Client: The target is replication protein RepA from a Thermococci archaeon.

Target sequence: MKRRRAAPREIGEIKANDVRVRLIGVVISRTGDGDLIIDDGTGQARIVGDEIPEVPLKAVVKVIGRVVQEDPPEIYAEIVKDISNINREYYKKLVKLRREVGV

Starting binder sequence: MPKELKEDVFVLVELMKQMNMVQEEHDEFKEIGKKRVEILLKDPKEREEALKIVLEKLKKAEEEQ

The two are predicted to dock like this:
Amino acid sequence: MKRRRAAPREIGEIKANDVRVRLIGVVISRTGDGDLIIDDGTGQARIVGDEIPEVPLKAVVKVIGRVVQEDPPEIYAEIVKDISNINREYYKKLVKLRREVGV
Amino acid sequence: MPKELKEDVFVLVELMKQMNMVQEEHDEFKEIGKKRVEILLKDPKEREEALKIVLEKLKKAEEEQ
Repeated sequence: MKRRRAAPREIGEIKANDVRVRLIGVVISRTGDGDLIIDDGTGQARIVGDEIPEVPLKAVVKVIGRVVQEDPPEIYAEIVKDISNINREYYKKLVKLRREVGV
Repeated sequence: MPKELKEDVFVLVELMKQMNMVQEEHDEFKEIGKKRVEILLKDPKEREEALKIVLEKLKKAEEEQ
């Protein structure tokens, strides 16, 4: 039927049965291997992958990827996007729309 | 189209301009648009007309990326 959707999660909400998630958080560290550590106020997650873009520290990023492990959270990224310049009021509206329609 | 629906679509289109979106995100925005039409309009004919307009606007914005 339809492709699997990435489940929107706060990092502290990542569940044992999650397969694919969408996270939003602030880049607080970049490891020597090029992985990102992101923090969303509920936890920290390690972002791994083949082609993680260079994003600056403190950038706000959207990550879509597979849960490699839940504790500590590690995500194999399919997508990492710098969304630091997004209109915050429009993004708040999007979040409300998602909740109202259940996606 | 109701004013609230127009505002919803405007916000979605503006966010599309600000984000490098992937297909799953485009699909999500189309689903949001469809469900907002269903929530805000009850008449089947009005729903069909509004949905056509909403999806056309989202498709145009997607093609401009």

Consultant: All structures and outcomes here come from comparing computed models of the interface, and none is measured.

Client: What does V11I+Q23K do to the starting binder?

Consultant: It scores about level, so the starting binder remains the template. Binder Ile11 rests against target Tyr90 and Lys93 as valine does, and position 23 has no lasting contact with either side chain. Binder Asp8 loses its salt bridge to Lys93, at no evident net cost.

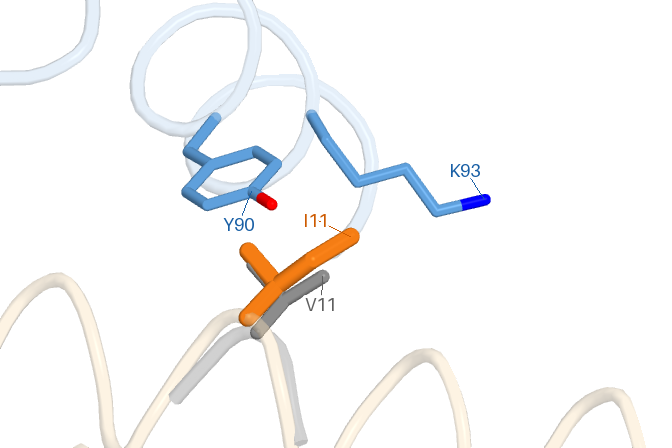
V11I beside target Tyr90 and Lys93, with the old side chain gray, the new one orange and target residues blue. Dashes in these pictures mark polar contacts in a single prediction; some don't hold up in repeat predictions, and the text doesn't count them.

Client: What about D8E+E31P?

Consultant: The modelled interface deteriorates sharply. In the template, Asp8 meets target Lys93 and Leu97, while Glu31 only grazes target Val103. The variant cannot be placed reliably, so its contacts are unknown. Proline may disrupt the binder's second helix, though the two effects cannot be separated.

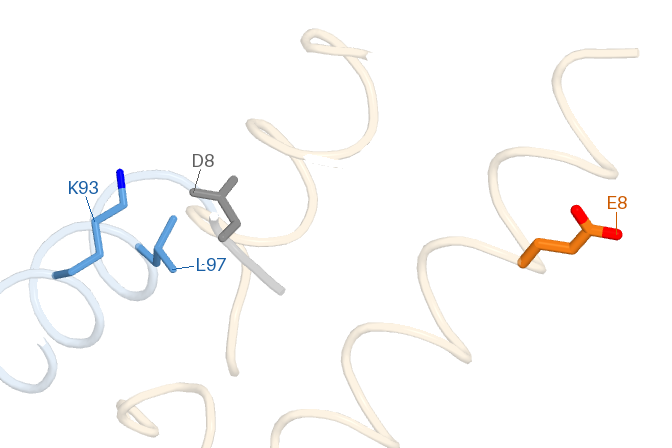
D8E overlaid near target Lys93 and Leu97.

Client: How does L15R+E25Y fare?

Consultant: It scores far below the template. Binder Leu15 normally nestles among target Ile86, Tyr90, Tyr91 and Leu94, and binder Glu25 pairs with target Lys62. No dependable arrangement emerges for the variant. Burying a charge in a hydrophobic patch and removing a salt bridge are both plausible causes.

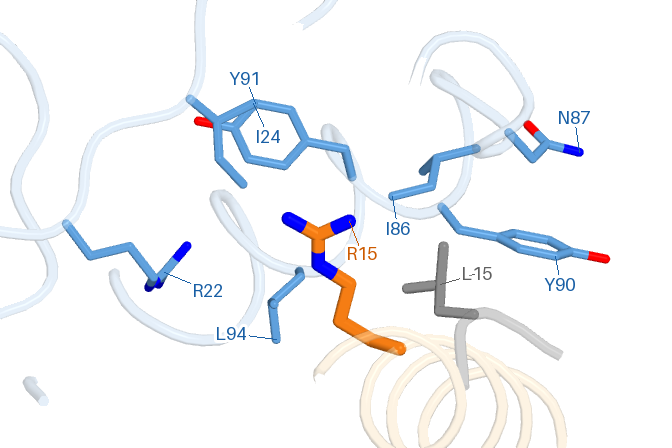
L15R among target Ile86, Tyr90, Tyr91 and Leu94.

Client: And H26Y+L41G?

Consultant: The modelled interface improves, and this design becomes the template. Neither position 26, in the second helix, nor 41, in a loop, holds a target contact before or after, so the effect seems indirect. Elsewhere, binder Met19 gains a backbone hydrogen bond to target Lys62 and contact with Leu94, while binder Glu28 gains a salt bridge to target Arg22.

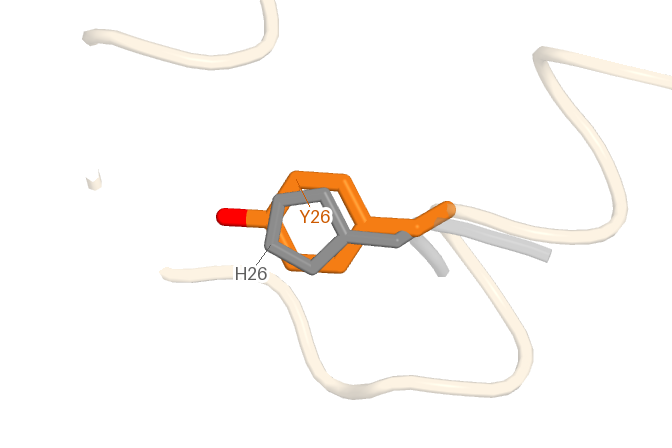
H26Y, with no target residue near enough to draw.

Client: What happens with V22Y+E25F?

Consultant: The pair is predicted to be very damaging. Binder Val22, in a loop, lightly brushes target Lys62, Ile64 and Ile79, while the template's Glu25 bridges to both target Arg22 and Lys62. The variant's placement is uncertain, perhaps because phenylalanine cannot pair with those charges, or because the new rings crowd the site.

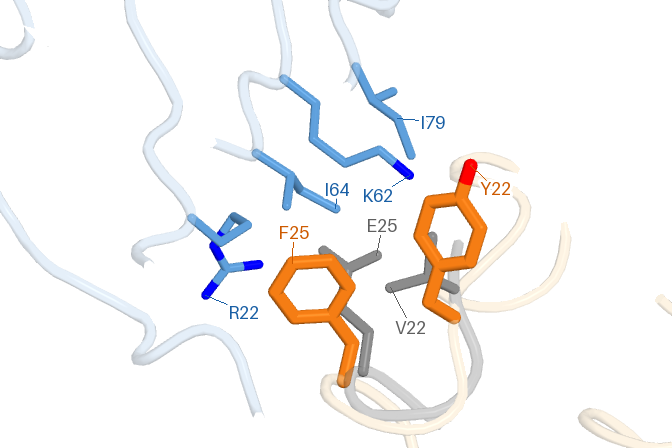
V22Y+E25F with target Arg22, Lys62, Ile64 and Ile79.

Client: How about E25K+I39Y?

Consultant: This design falls far below the template. Binder Lys25 loses the salt bridges to target Arg22 and Lys62, and Tyr39 lacks isoleucine's faint contact with target Val101. The binder shifts, bringing its Glu48 and Leu55 against the target. Repulsion between Lys25 and the basic patch may contribute.

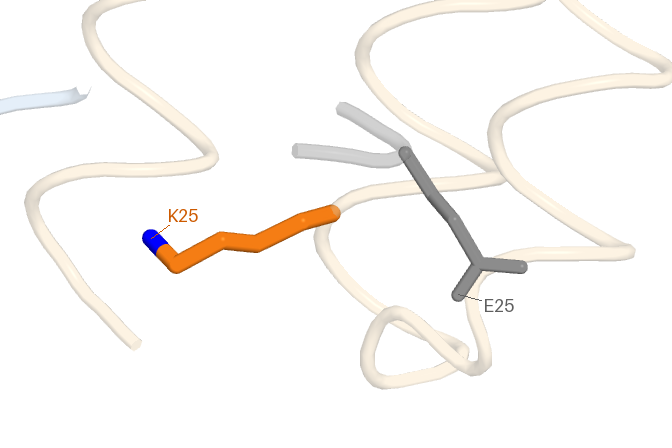
E25K in overlay, with no target residue near enough to draw.

Client: What is the prediction for E25L+F29E?

Consultant: A severe deterioration of the modelled interface. Leucine removes the charge that binder Glu25 offers target Arg22 and Lys62, while glutamate puts a charge where binder Phe29 lies against target Leu94. Either mismatch could explain why the variant finds no trustworthy position.

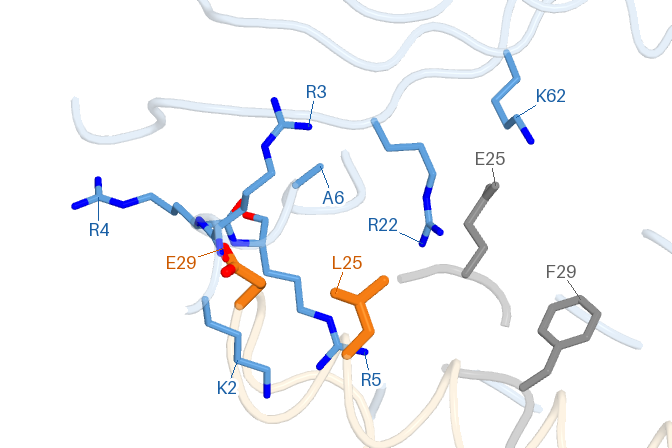
E25L+F29E overlaid near target Arg5, Arg22 and Lys62.

Client: And E25A+K35R?

Consultant: It scores far below the template, with no reliable docking. Arginine keeps the charge and long chain of binder Lys35, which leans on target Val101. Alanine is too small to crowd anything, so losing Glu25's salt bridges is the likelier cause, although that is an inference.

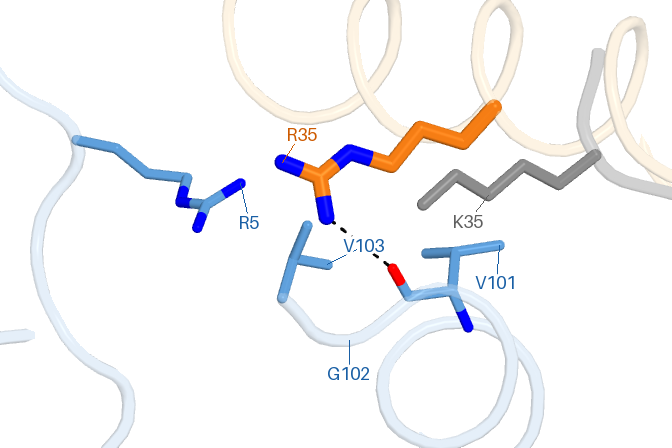
K35R near target Arg5, Val101, Gly102 and Val103.

Client: What does V11I+L12F do?

Consultant: It is predicted to be tolerated, with no real gain, so the template stays. Binder Ile11 keeps valine's partners. Where Leu12 only skims target Leu94, Phe12 sits against both Leu94 and Leu97. However, binder Met19 and Ile32 lose their respective contacts with those leucines, so the ring may simply redistribute the packing.

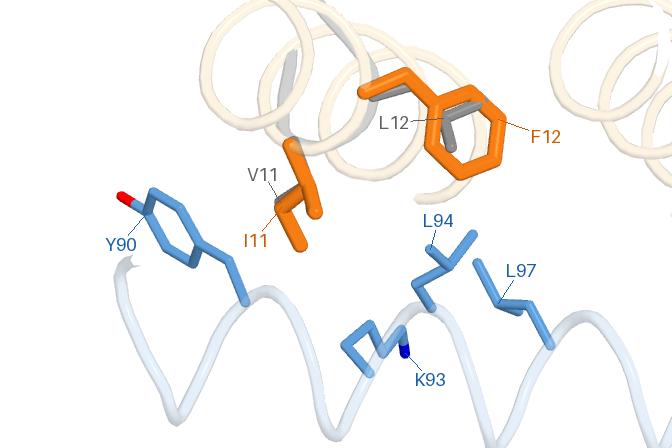
V11I+L12F with target Tyr90, Lys93, Leu94 and Leu97.

Client: How does E14M+N20P compare?

Consultant: It scores below the template. Binder Met14 still meets target Tyr90, and Pro20 retains the backbone hydrogen bond to target Lys62 and the contact with Lys81. The losses are nearby: binder Met19 lets go of target Lys62 and Leu94, and binder Glu24 loses its hydrogen bond to the backbone of target Ala6. Proline may strain the loop between the helices.

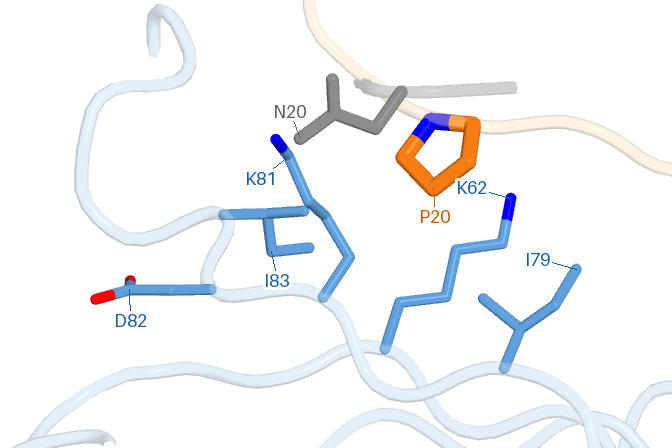
N20P beside target Lys62, Ile79, Lys81, Asp82 and Ile83.

Client: What about Q18A+R36Q?

Consultant: The modelled interface deteriorates. Binder Ala18 still touches target Ile86 but cannot make glutamine's hydrogen bond to the Asn87 backbone. Binder Gln36 keeps target Leu97 but gives up arginine's salt bridge to Glu100 and contact with Val101. Each substitution removes a polar link, so either could be responsible.

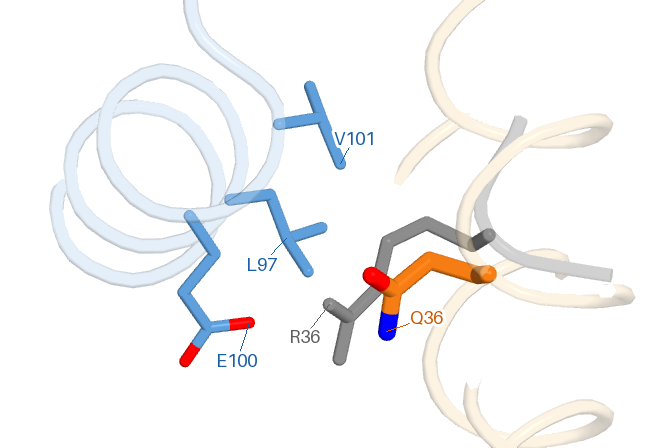
R36Q with target Leu97, Glu100 and Val101.

Client: And E25F+K35L?

Consultant: That is predicted to be highly damaging. Both binder positions trade a charge for a hydrophobic group, and no credible complex results. Leucine could in principle suit Lys35's partner, target Val101, so suspicion falls more on phenylalanine facing target Arg22 and Lys62.

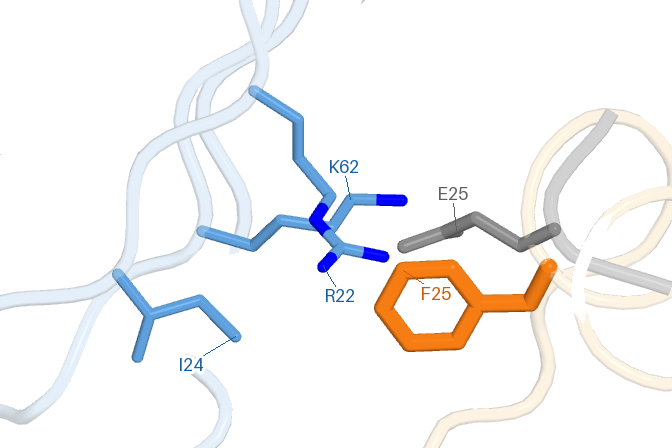
E25F near target Arg22, Ile24 and Lys62.

Client: What comes of V11I+D27E?

Consultant: It is predicted to be advantageous and becomes the template. Binder Ile11 again lies against target Tyr90 and Lys93. Glu27 just reaches target Arg5, where aspartate has no lasting contact, and binder Glu24 also gains contact with Arg5. Since the other V11I designs score level, the longer acid may be what helps, but no design isolates it.

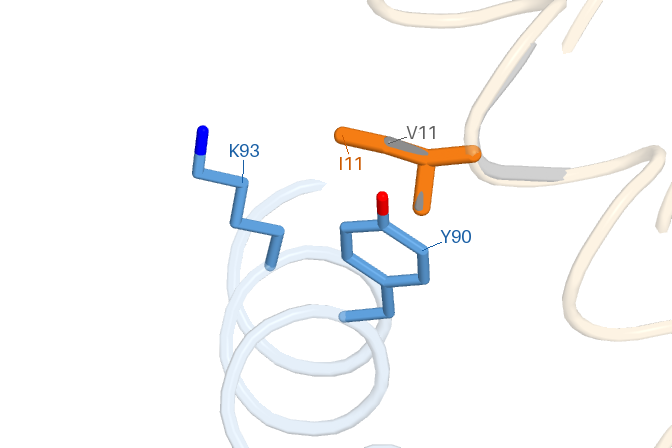
V11I next to target Tyr90 and Lys93.

Client: How does M19F+E24R do?

Consultant: The modelled interface deteriorates greatly. The template's Met19 fits against target Ile86, Tyr91 and Leu94, and its Glu24 engages target Arg5, Ala6 and Arg20. The variant has no dependable placement. A rigid ring may not fit where methionine bends, and Arg24 would probably repel the target's arginines.

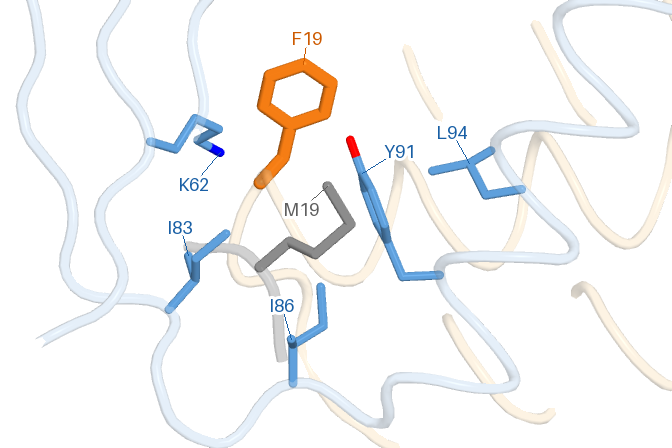
M19F overlaid among target Lys62, Ile83, Ile86, Tyr91 and Leu94.

Client: What about K30Y+I39K?

Consultant: This design scores above the template and replaces it. Binder position 30 has no persistent contact either way. Lys39 settles against target Val101, which isoleucine hardly reaches, and its charge may suit nearby target Glu100. Binder Glu28 and Ile32 gain contacts with target Arg5 and Arg98 respectively, though binder Arg36 loses its bridge to Glu100. These mixed changes do not single out a cause.

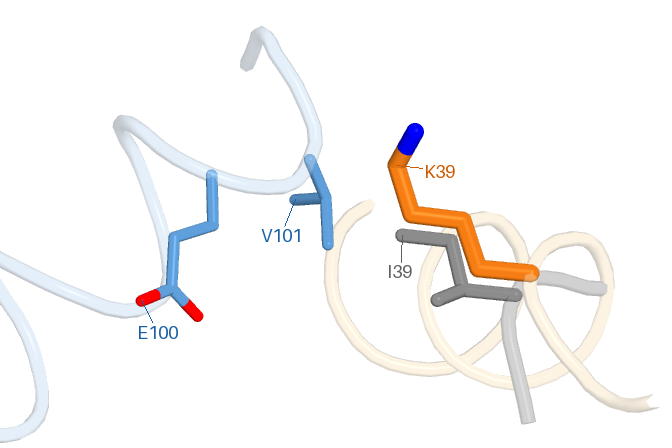
I39K beside target Glu100 and Val101.

Client: And M19L+V54I?

Consultant: The pair is predicted to be damaging. Binder Leu19 keeps target Ile86 and picks up Ile83, but loses Tyr91 and the backbone hydrogen bond to Lys62. Position 54, in the third helix, has no regular target contact in either design. Methionine's longer, unbranched chain probably suits this pocket better.

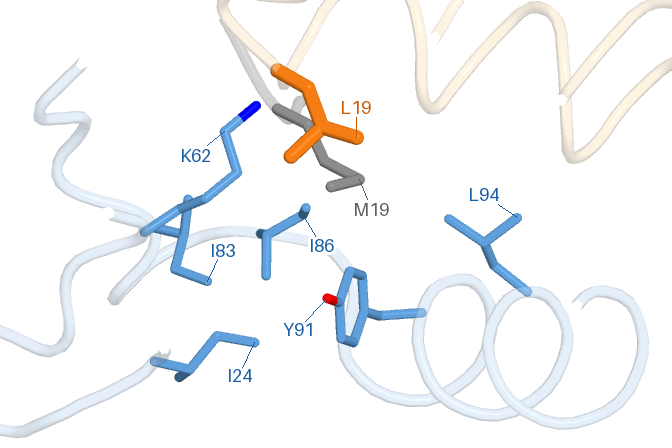
M19L among target Lys62, Ile83, Ile86 and Tyr91.

Client: What does E25D+E28K give?

Consultant: It scores far below the template. Binder Asp25 keeps the salt bridge to target Arg22 but loses Lys62, presumably for lack of reach. Binder Lys28 retains only target Val103, losing glutamate's contact with Arg5 and bridges to Arg22 and Arg98. Both the shortening and the charge reversal may matter.

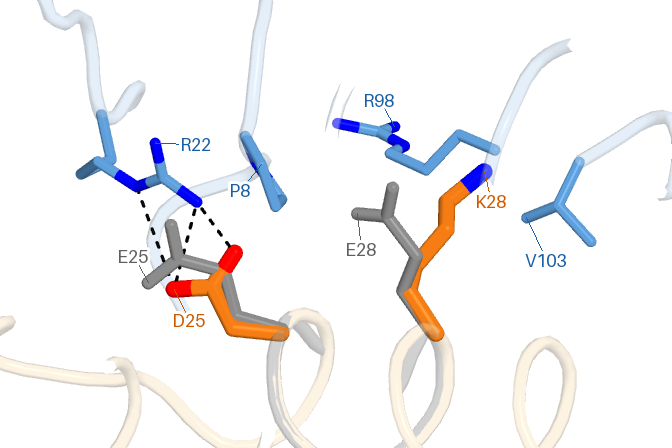
E25D+E28K in overlay with target Pro8, Arg22, Arg98 and Val103.

Client: Which design is best overall?

Consultant: The one carrying V11I+H26Y+D27E+K30Y+I39K+L41G. It scores far above the starting binder, and its interface is predicted with confidence.

Final sequence: MPKELKEDVFILVELMKQMNMVQEEYEEFYEIGKKRVEKLGKDPKEREEALKIVLEKLKKAEEEQ

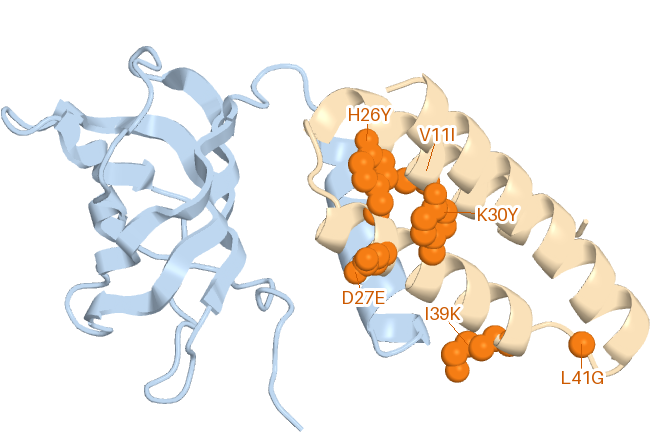
The whole final complex, with the target pale blue, the binder pale orange and side chains that differ from the start as orange spheres.

Client: So what does this target want from a binder?

Consultant: The predictions favor a hydrophobic face next to an acidic one. On the binder's first helix, Leu15 and a flexible Met19 cover the patch around target Ile86, Tyr90 and Tyr91. Position 11 accepts valine or isoleucine, while Gln18 and the backbone at 19 and 20 supply hydrogen bonds. On the second helix, hydrophobic Phe29 and Ile32 cover target Leu94 and Leu97, and the long basic side chains at 35, 36 and 39 lie over target Val101.

Binder glutamates at 24, 25, 28 and 31 complement the target's Arg5, Arg20, Arg22, Lys62 and Arg98. Glu25 looks especially important: every design replacing it scores far lower, although each also carries a second substitution.

The predictions argue against removing or reversing those acids, putting charges at 15 or 29, swapping Met19 for leucine or phenylalanine, and introducing proline at 20 or 31, all inferred from paired substitutions. They favor keeping this core intact and varying the positions around it.